A phenylalanine on a strand is the landmark of this site on the DUF296 domain-containing protein from a candidate division WOR-3 bacterium. The site also takes in a polar helix and loops rich in charge. The binder is an antibody Fv, numbered sequentially along each chain rather than by an antibody scheme. All structures and effects on binding here are computed estimates, untested by experiment.

Target: MEIKKINSELFFIRLEKNEEIINSLKDFATKNKIKGAFFWGIGAGKDFLIGYYDLKKKKYLKRKIKKECEIVSFLGNISHGKNEIFVHTHIIIADKNFKIFGGHLFSAFVSVTLEIFLSKIKIKLKRQPFPEIGLNLITFKKYHQ

Starting design: VH: EVQLVESGGGLVQPGGSLRLSCAASGFTLSDYIMHWVRQAPGKGLEWVASIFPIKDYTSYADSVKGRFTISADTSKNTAYLQMNSLRAEDTAVYYCAREFSNGLAYWGQGTLVTVSS VL: DIQMTQSPSSLSASVGDRVTITCRASQSIYSSLAWYQQKPGKAPKLLIYSASSLDSGVPSRFSGSRSGTDFTLTISSLQPEDFATYYCQQRYTTRATFGQGTKVEIK

At the start, heavy CDR-H2 lies against that phenylalanine, target F109, and reaches target D47. Heavy CDR-H1 and CDR-H3 meet the helix carrying target N23, K26, D27 and K31, while the light chain holds the target loop from E16 to N18. Each mutant is built on the current lead, initially this design.

Heavy Y32F vs. the current lead: predicted to be about equivalent. This CDR-H1 ring rests on target N23 with or without its hydroxyl, and as phenylalanine it also meets target K26. The hydroxyl appears dispensable, but the change is not kept.

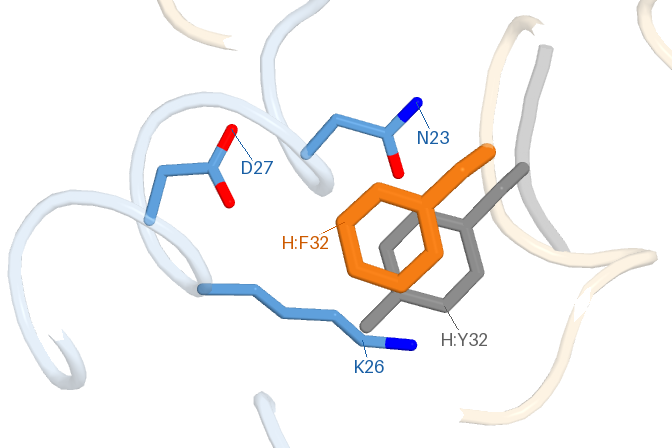
Heavy Y32F beside target N23, K26 and D27, with the old side chain gray, the new one orange and target residues blue. In every panel, a dashed line is a polar contact in that particular model; the text counts only contacts that most of the models share.

Consequence of heavy Y32F with heavy F100R: greatly weakened predicted binding. In the current lead, heavy F100 of CDR-H3 lies against target D27 and K31, whereas the mutant cannot be placed reliably. Since Y32F alone is tolerated, the arginine is the likely cause, perhaps because it replaces a hydrophobic surface. Both changes are dropped.

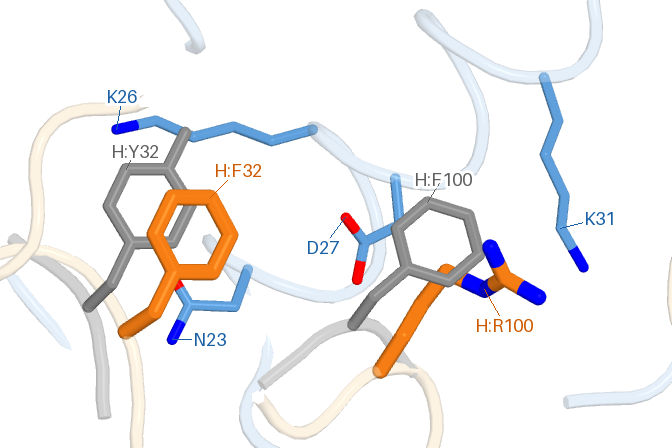
Heavy Y32F and F100R with target N23, K26, D27 and K31.

Heavy F100N is evaluated next, and the result is modelled as a far looser binder than the current lead. Again no trustworthy pose emerges. A small polar amide probably cannot replace the ring's nonpolar contact with the target helix, so phenylalanine stays.

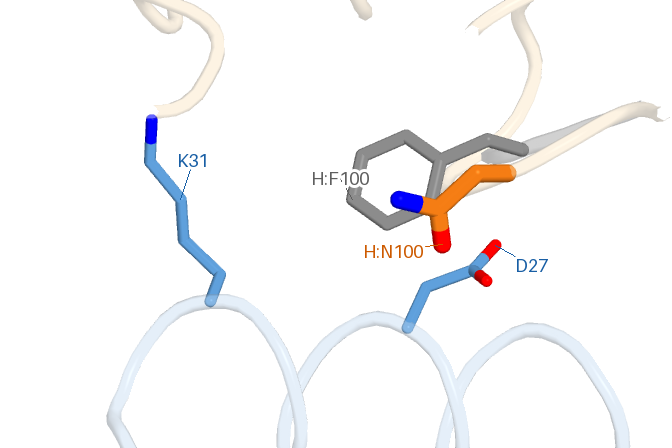
Heavy F100N laid onto the earlier design's pose, beside target D27 and K31.

For binding to the target, light D55V is predicted to be severely detrimental. This CDR-L2 aspartate only grazes target K31, and the valine mutant has no dependable pose. Negative charge near that lysine may matter, but so faint a contact does not explain the size of the loss. The aspartate is retained.

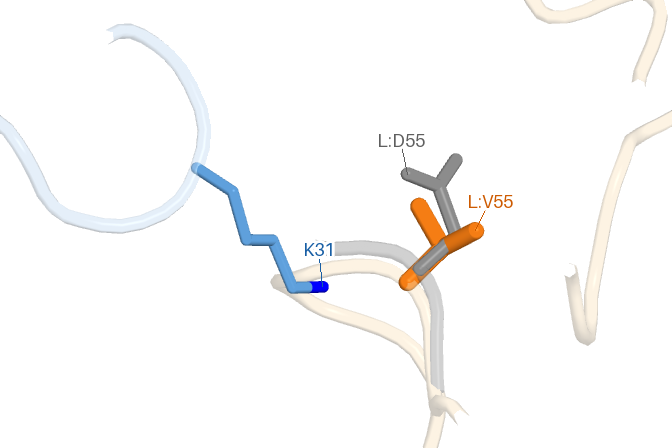
Light D55V superimposed on the earlier design's pose, near target K31.

Annotation for heavy K55Q with heavy Y57R: affinity-enhancing in the model. In CDR-H2, the glutamine keeps the lysine's hydrogen bond to the backbone of target D47. It also hydrogen-bonds to target S107, touches target F109, and bonds through its own backbone to target K64. The arginine turns the tyrosine's hydrogen bond with target D47 into a salt bridge and leans on F109 too. Polar tips on aliphatic stems seem to suit this mixed surface, though neither change can be credited alone. The pair enters the current lead.

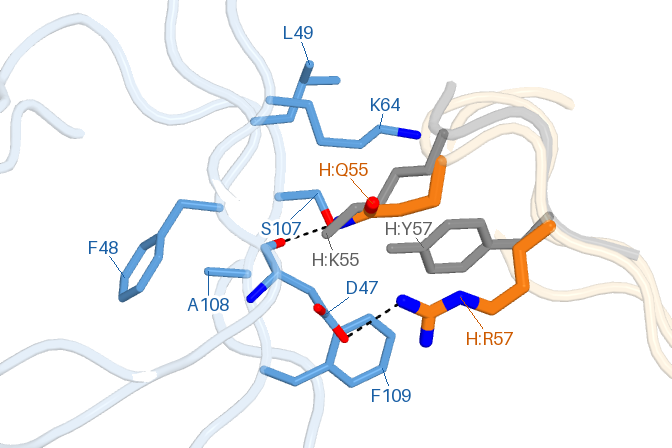
Heavy K55Q and Y57R among target residues including D47, K64, S107 and F109.

The short version for heavy F100I with light Y49W: likely no change in predicted binding. The isoleucine still contacts target D27 but leaves K31. The tryptophan, at a framework position previously without steady contact, reaches target M1 and K31. Heavy R98 loses its salt bridge to target D27, so gains and losses may cancel. Another hydrophobic residue thus seems acceptable at heavy 100, at least in this pairing. Neither change is kept.

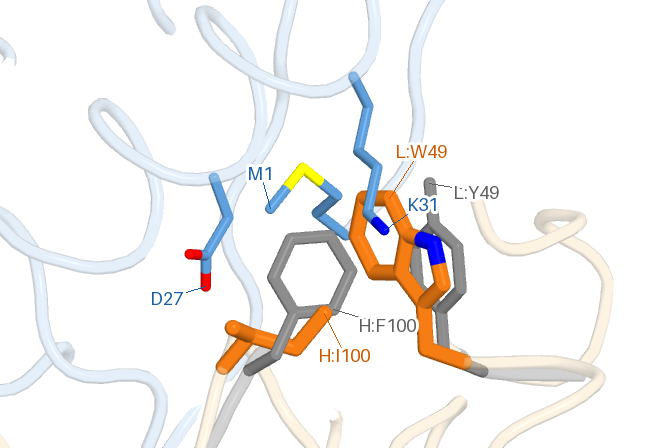
Heavy F100I and light Y49W with target M1, D27 and K31.

Light S56D vs. the current lead: computed as roughly equivalent. In CDR-L2, a hydrogen bond to target K31 becomes a salt bridge. The cost of stripping water from the charges may offset their attraction, and serine stays.

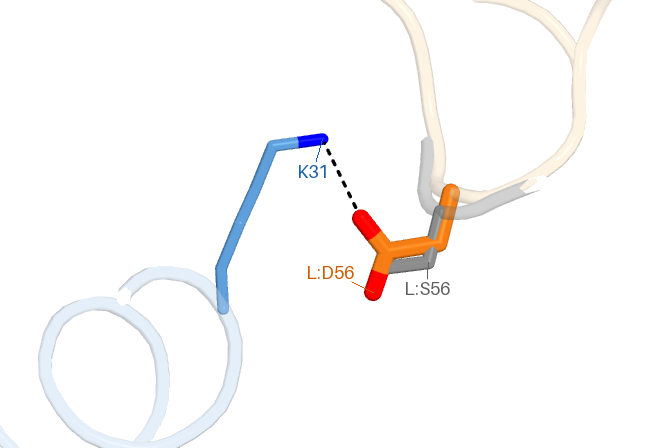
Light S56D next to target K31.

Consequence of light Y30L with light Y92F: preserved binding in the model. In CDR-L1, the leucine touches target E16 where the tyrosine touched K17. In CDR-L3, the phenylalanine gives up packing against target K17 and N18 but keeps the backbone hydrogen bond to N18. Neither hydroxyl looks essential, and the current lead stands.

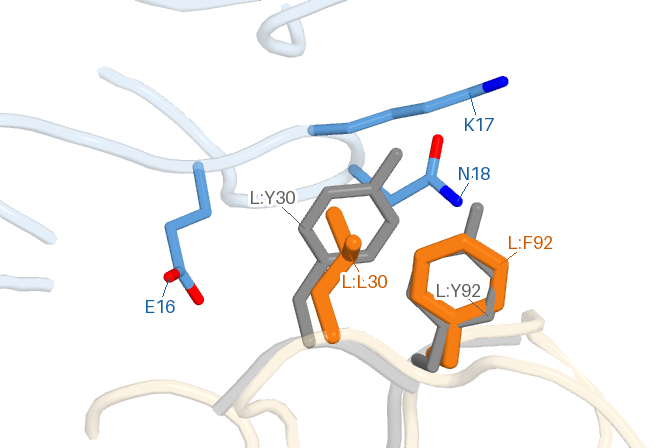
Light Y30L and Y92F along target E16, K17 and N18.

With heavy S101R and light Y92L under evaluation, the predicted result is a much looser binder than the current lead. Heavy S101 in CDR-H3 makes a backbone hydrogen bond to target D27; the arginine loses it and brings positive charge close to target K31. The leucine keeps the backbone bond to target N18 but packs only against K17. Also lost are a salt bridge that light D55 makes to target K31 in the current lead and a hydrogen bond from light S31 to target E16. Repulsion is a plausible cause, though not isolated, and both changes are discarded.

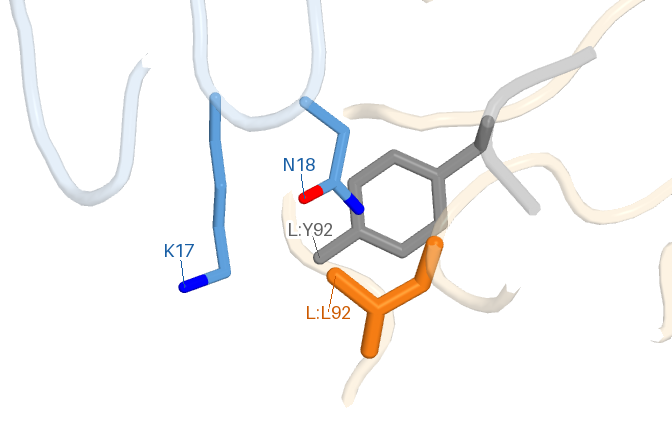
Light Y92L beside target K17 and N18.

For binding to the target, heavy Q55V with light Y92Q is computed to be detrimental. The valine touches target L49 but forfeits the hydrogen bonds to target D47, K64 and S107. Light Q92 retains only the backbone bond to target N18. Either lost polar contacts or lost ring packing could be responsible, and the pair is set aside.

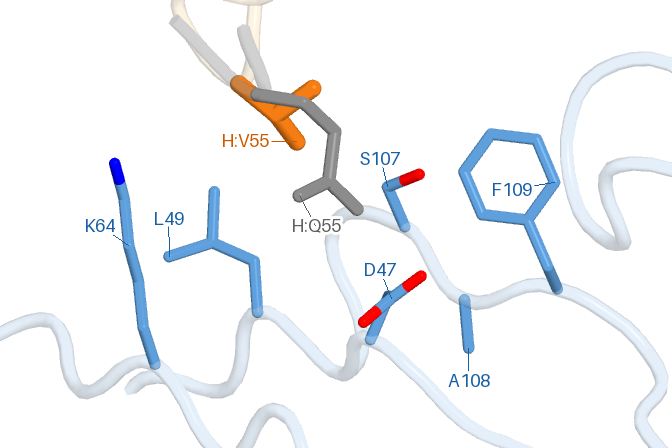
Heavy Q55V with target residues including D47, L49, K64 and S107.

Annotation for light S53I: predicted to enhance affinity. This CDR-L2 serine has no steady contact, while isoleucine brushes target M1 and I3. Elsewhere, heavy R57 settles against target D47. A nonpolar side chain plausibly suits the target's hydrophobic N-terminal residues, although such light contact is only a partial explanation. The change joins the current lead.

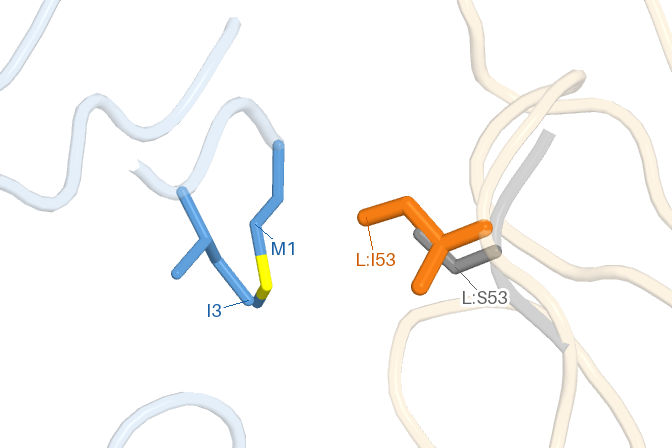
Light S53I near target M1 and I3.

The short version for heavy Q55F: worse binding is expected. The ring lies against target D47, L49 and K64, and the backbone bond to K64 survives. However, phenylalanine cannot make the amide's hydrogen bonds to target S107 and the D47 backbone. Packing appears a poor substitute for them, so glutamine stays.

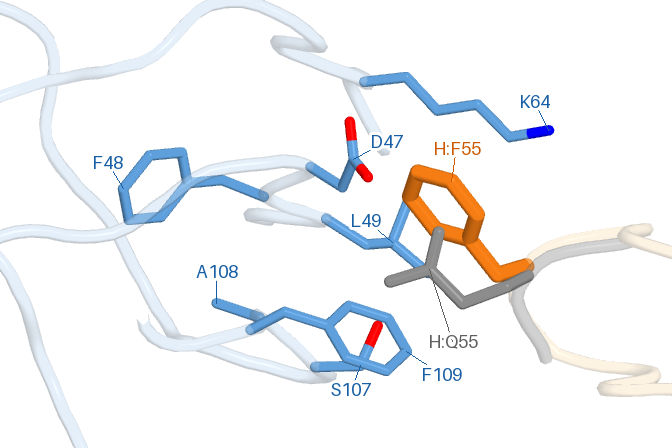
Heavy Q55F among target residues including D47, L49, K64 and S107.

Heavy T28K with heavy A105K vs. the current lead: stronger predicted binding. Heavy 28 in CDR-H1 loses its hydrogen bond to target E84, and heavy 105 in CDR-H3 has no steady contact before or after. Light L54 gains a backbone hydrogen bond to target K31, while some heavy-chain packing disappears. These contacts do not explain the gain, though longer-range attraction to acidic target residues is possible. Both changes are carried forward.

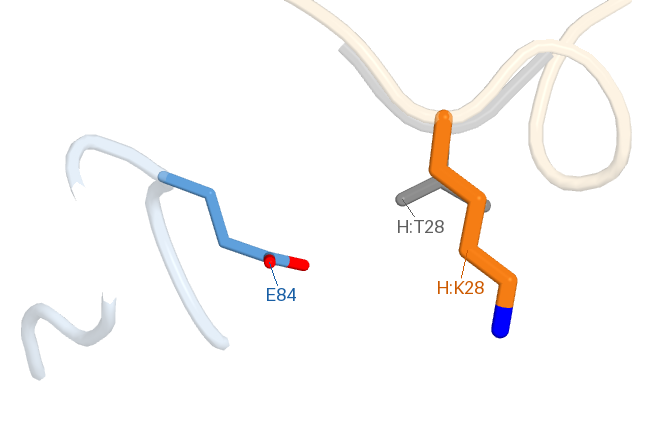
Heavy T28K and target E84.

Consequence of heavy F52L with light S32K: sharply weakened binding in the model. In CDR-H2, the phenylalanine spans target E20 and F109, but leucine reaches only F109. In CDR-L1, the serine merely skims target E16, whereas lysine forms salt bridges with E16 and E19. Meanwhile, light Y30 loses its hold on target E16 and K17. The new charge pairs apparently cannot make up for the lost aromatic packing, though blame cannot be assigned to either change. Neither is kept.

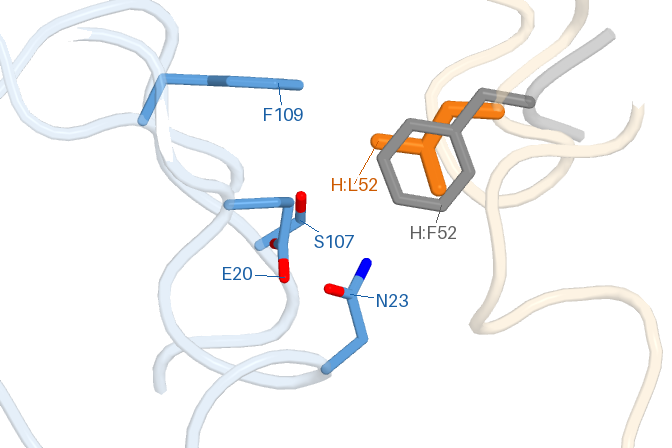
Heavy F52L with target E20, N23, S107 and F109.

Heavy D31T and light I53L are evaluated together, and the mutant is predicted to bind about as tightly as the current lead. In CDR-H1, threonine keeps the backbone bond to target N23, shedding both a salt bridge to target K26 and a like-charge approach to target E84. Heavy K28 now pairs with E84. The leucine still brushes target M1 and I3. The trades seem to balance, and the current lead is unchanged.

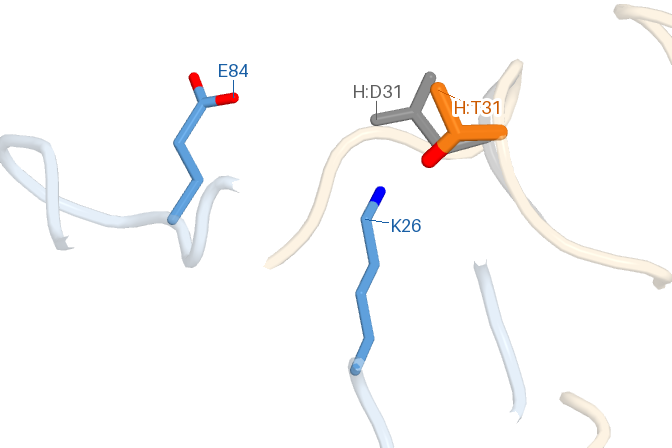
Heavy D31T with target K26 and E84.

The best design overall carries heavy T28K, K55Q, Y57R and A105K with light S53I, and is predicted to bind far better than the start.

Final design: VH: EVQLVESGGGLVQPGGSLRLSCAASGFKLSDYIMHWVRQAPGKGLEWVASIFPIQDRTSYADSVKGRFTISADTSKNTAYLQMNSLRAEDTAVYYCAREFSNGLKYWGQGTLVTVSS VL: DIQMTQSPSSLSASVGDRVTITCRASQSIYSSLAWYQQKPGKAPKLLIYSASILDSGVPSRFSGSRSGTDFTLTISSLQPEDFATYYCQQRYTTRATFGQGTKVEIK

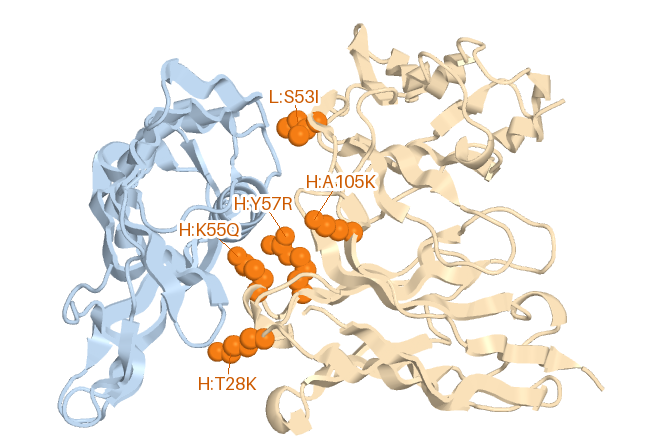
The final complex, with the target pale blue, the binder pale orange and side chains that differ from the start as orange spheres.

Around target F109 and D47, the predictions favor an aromatic ring at heavy 52, a hydrogen-bonding glutamine at heavy 55 and an arginine at heavy 57, although the evidence for 52 and 57 comes from paired changes. Along the target helix, where heavy D31 and R98 supply salt bridges, they favor a hydrophobic residue at heavy 100 and keeping light D55. Light Y30, S31 and Y92 hold the target's E16 to N18 loop, partly through backbone bonds, with some latitude at 30 and 92. An aliphatic residue at light 53 is favored, as are lysines at heavy 28 and 105 taken together.

The models argue against polar or charged residues at heavy 100, hydrophobic ones at heavy 55 and, less certainly, positive charge at heavy 101 beside target K31. Added salt bridges do not reliably improve predicted binding, particularly when existing packing is lost along the way.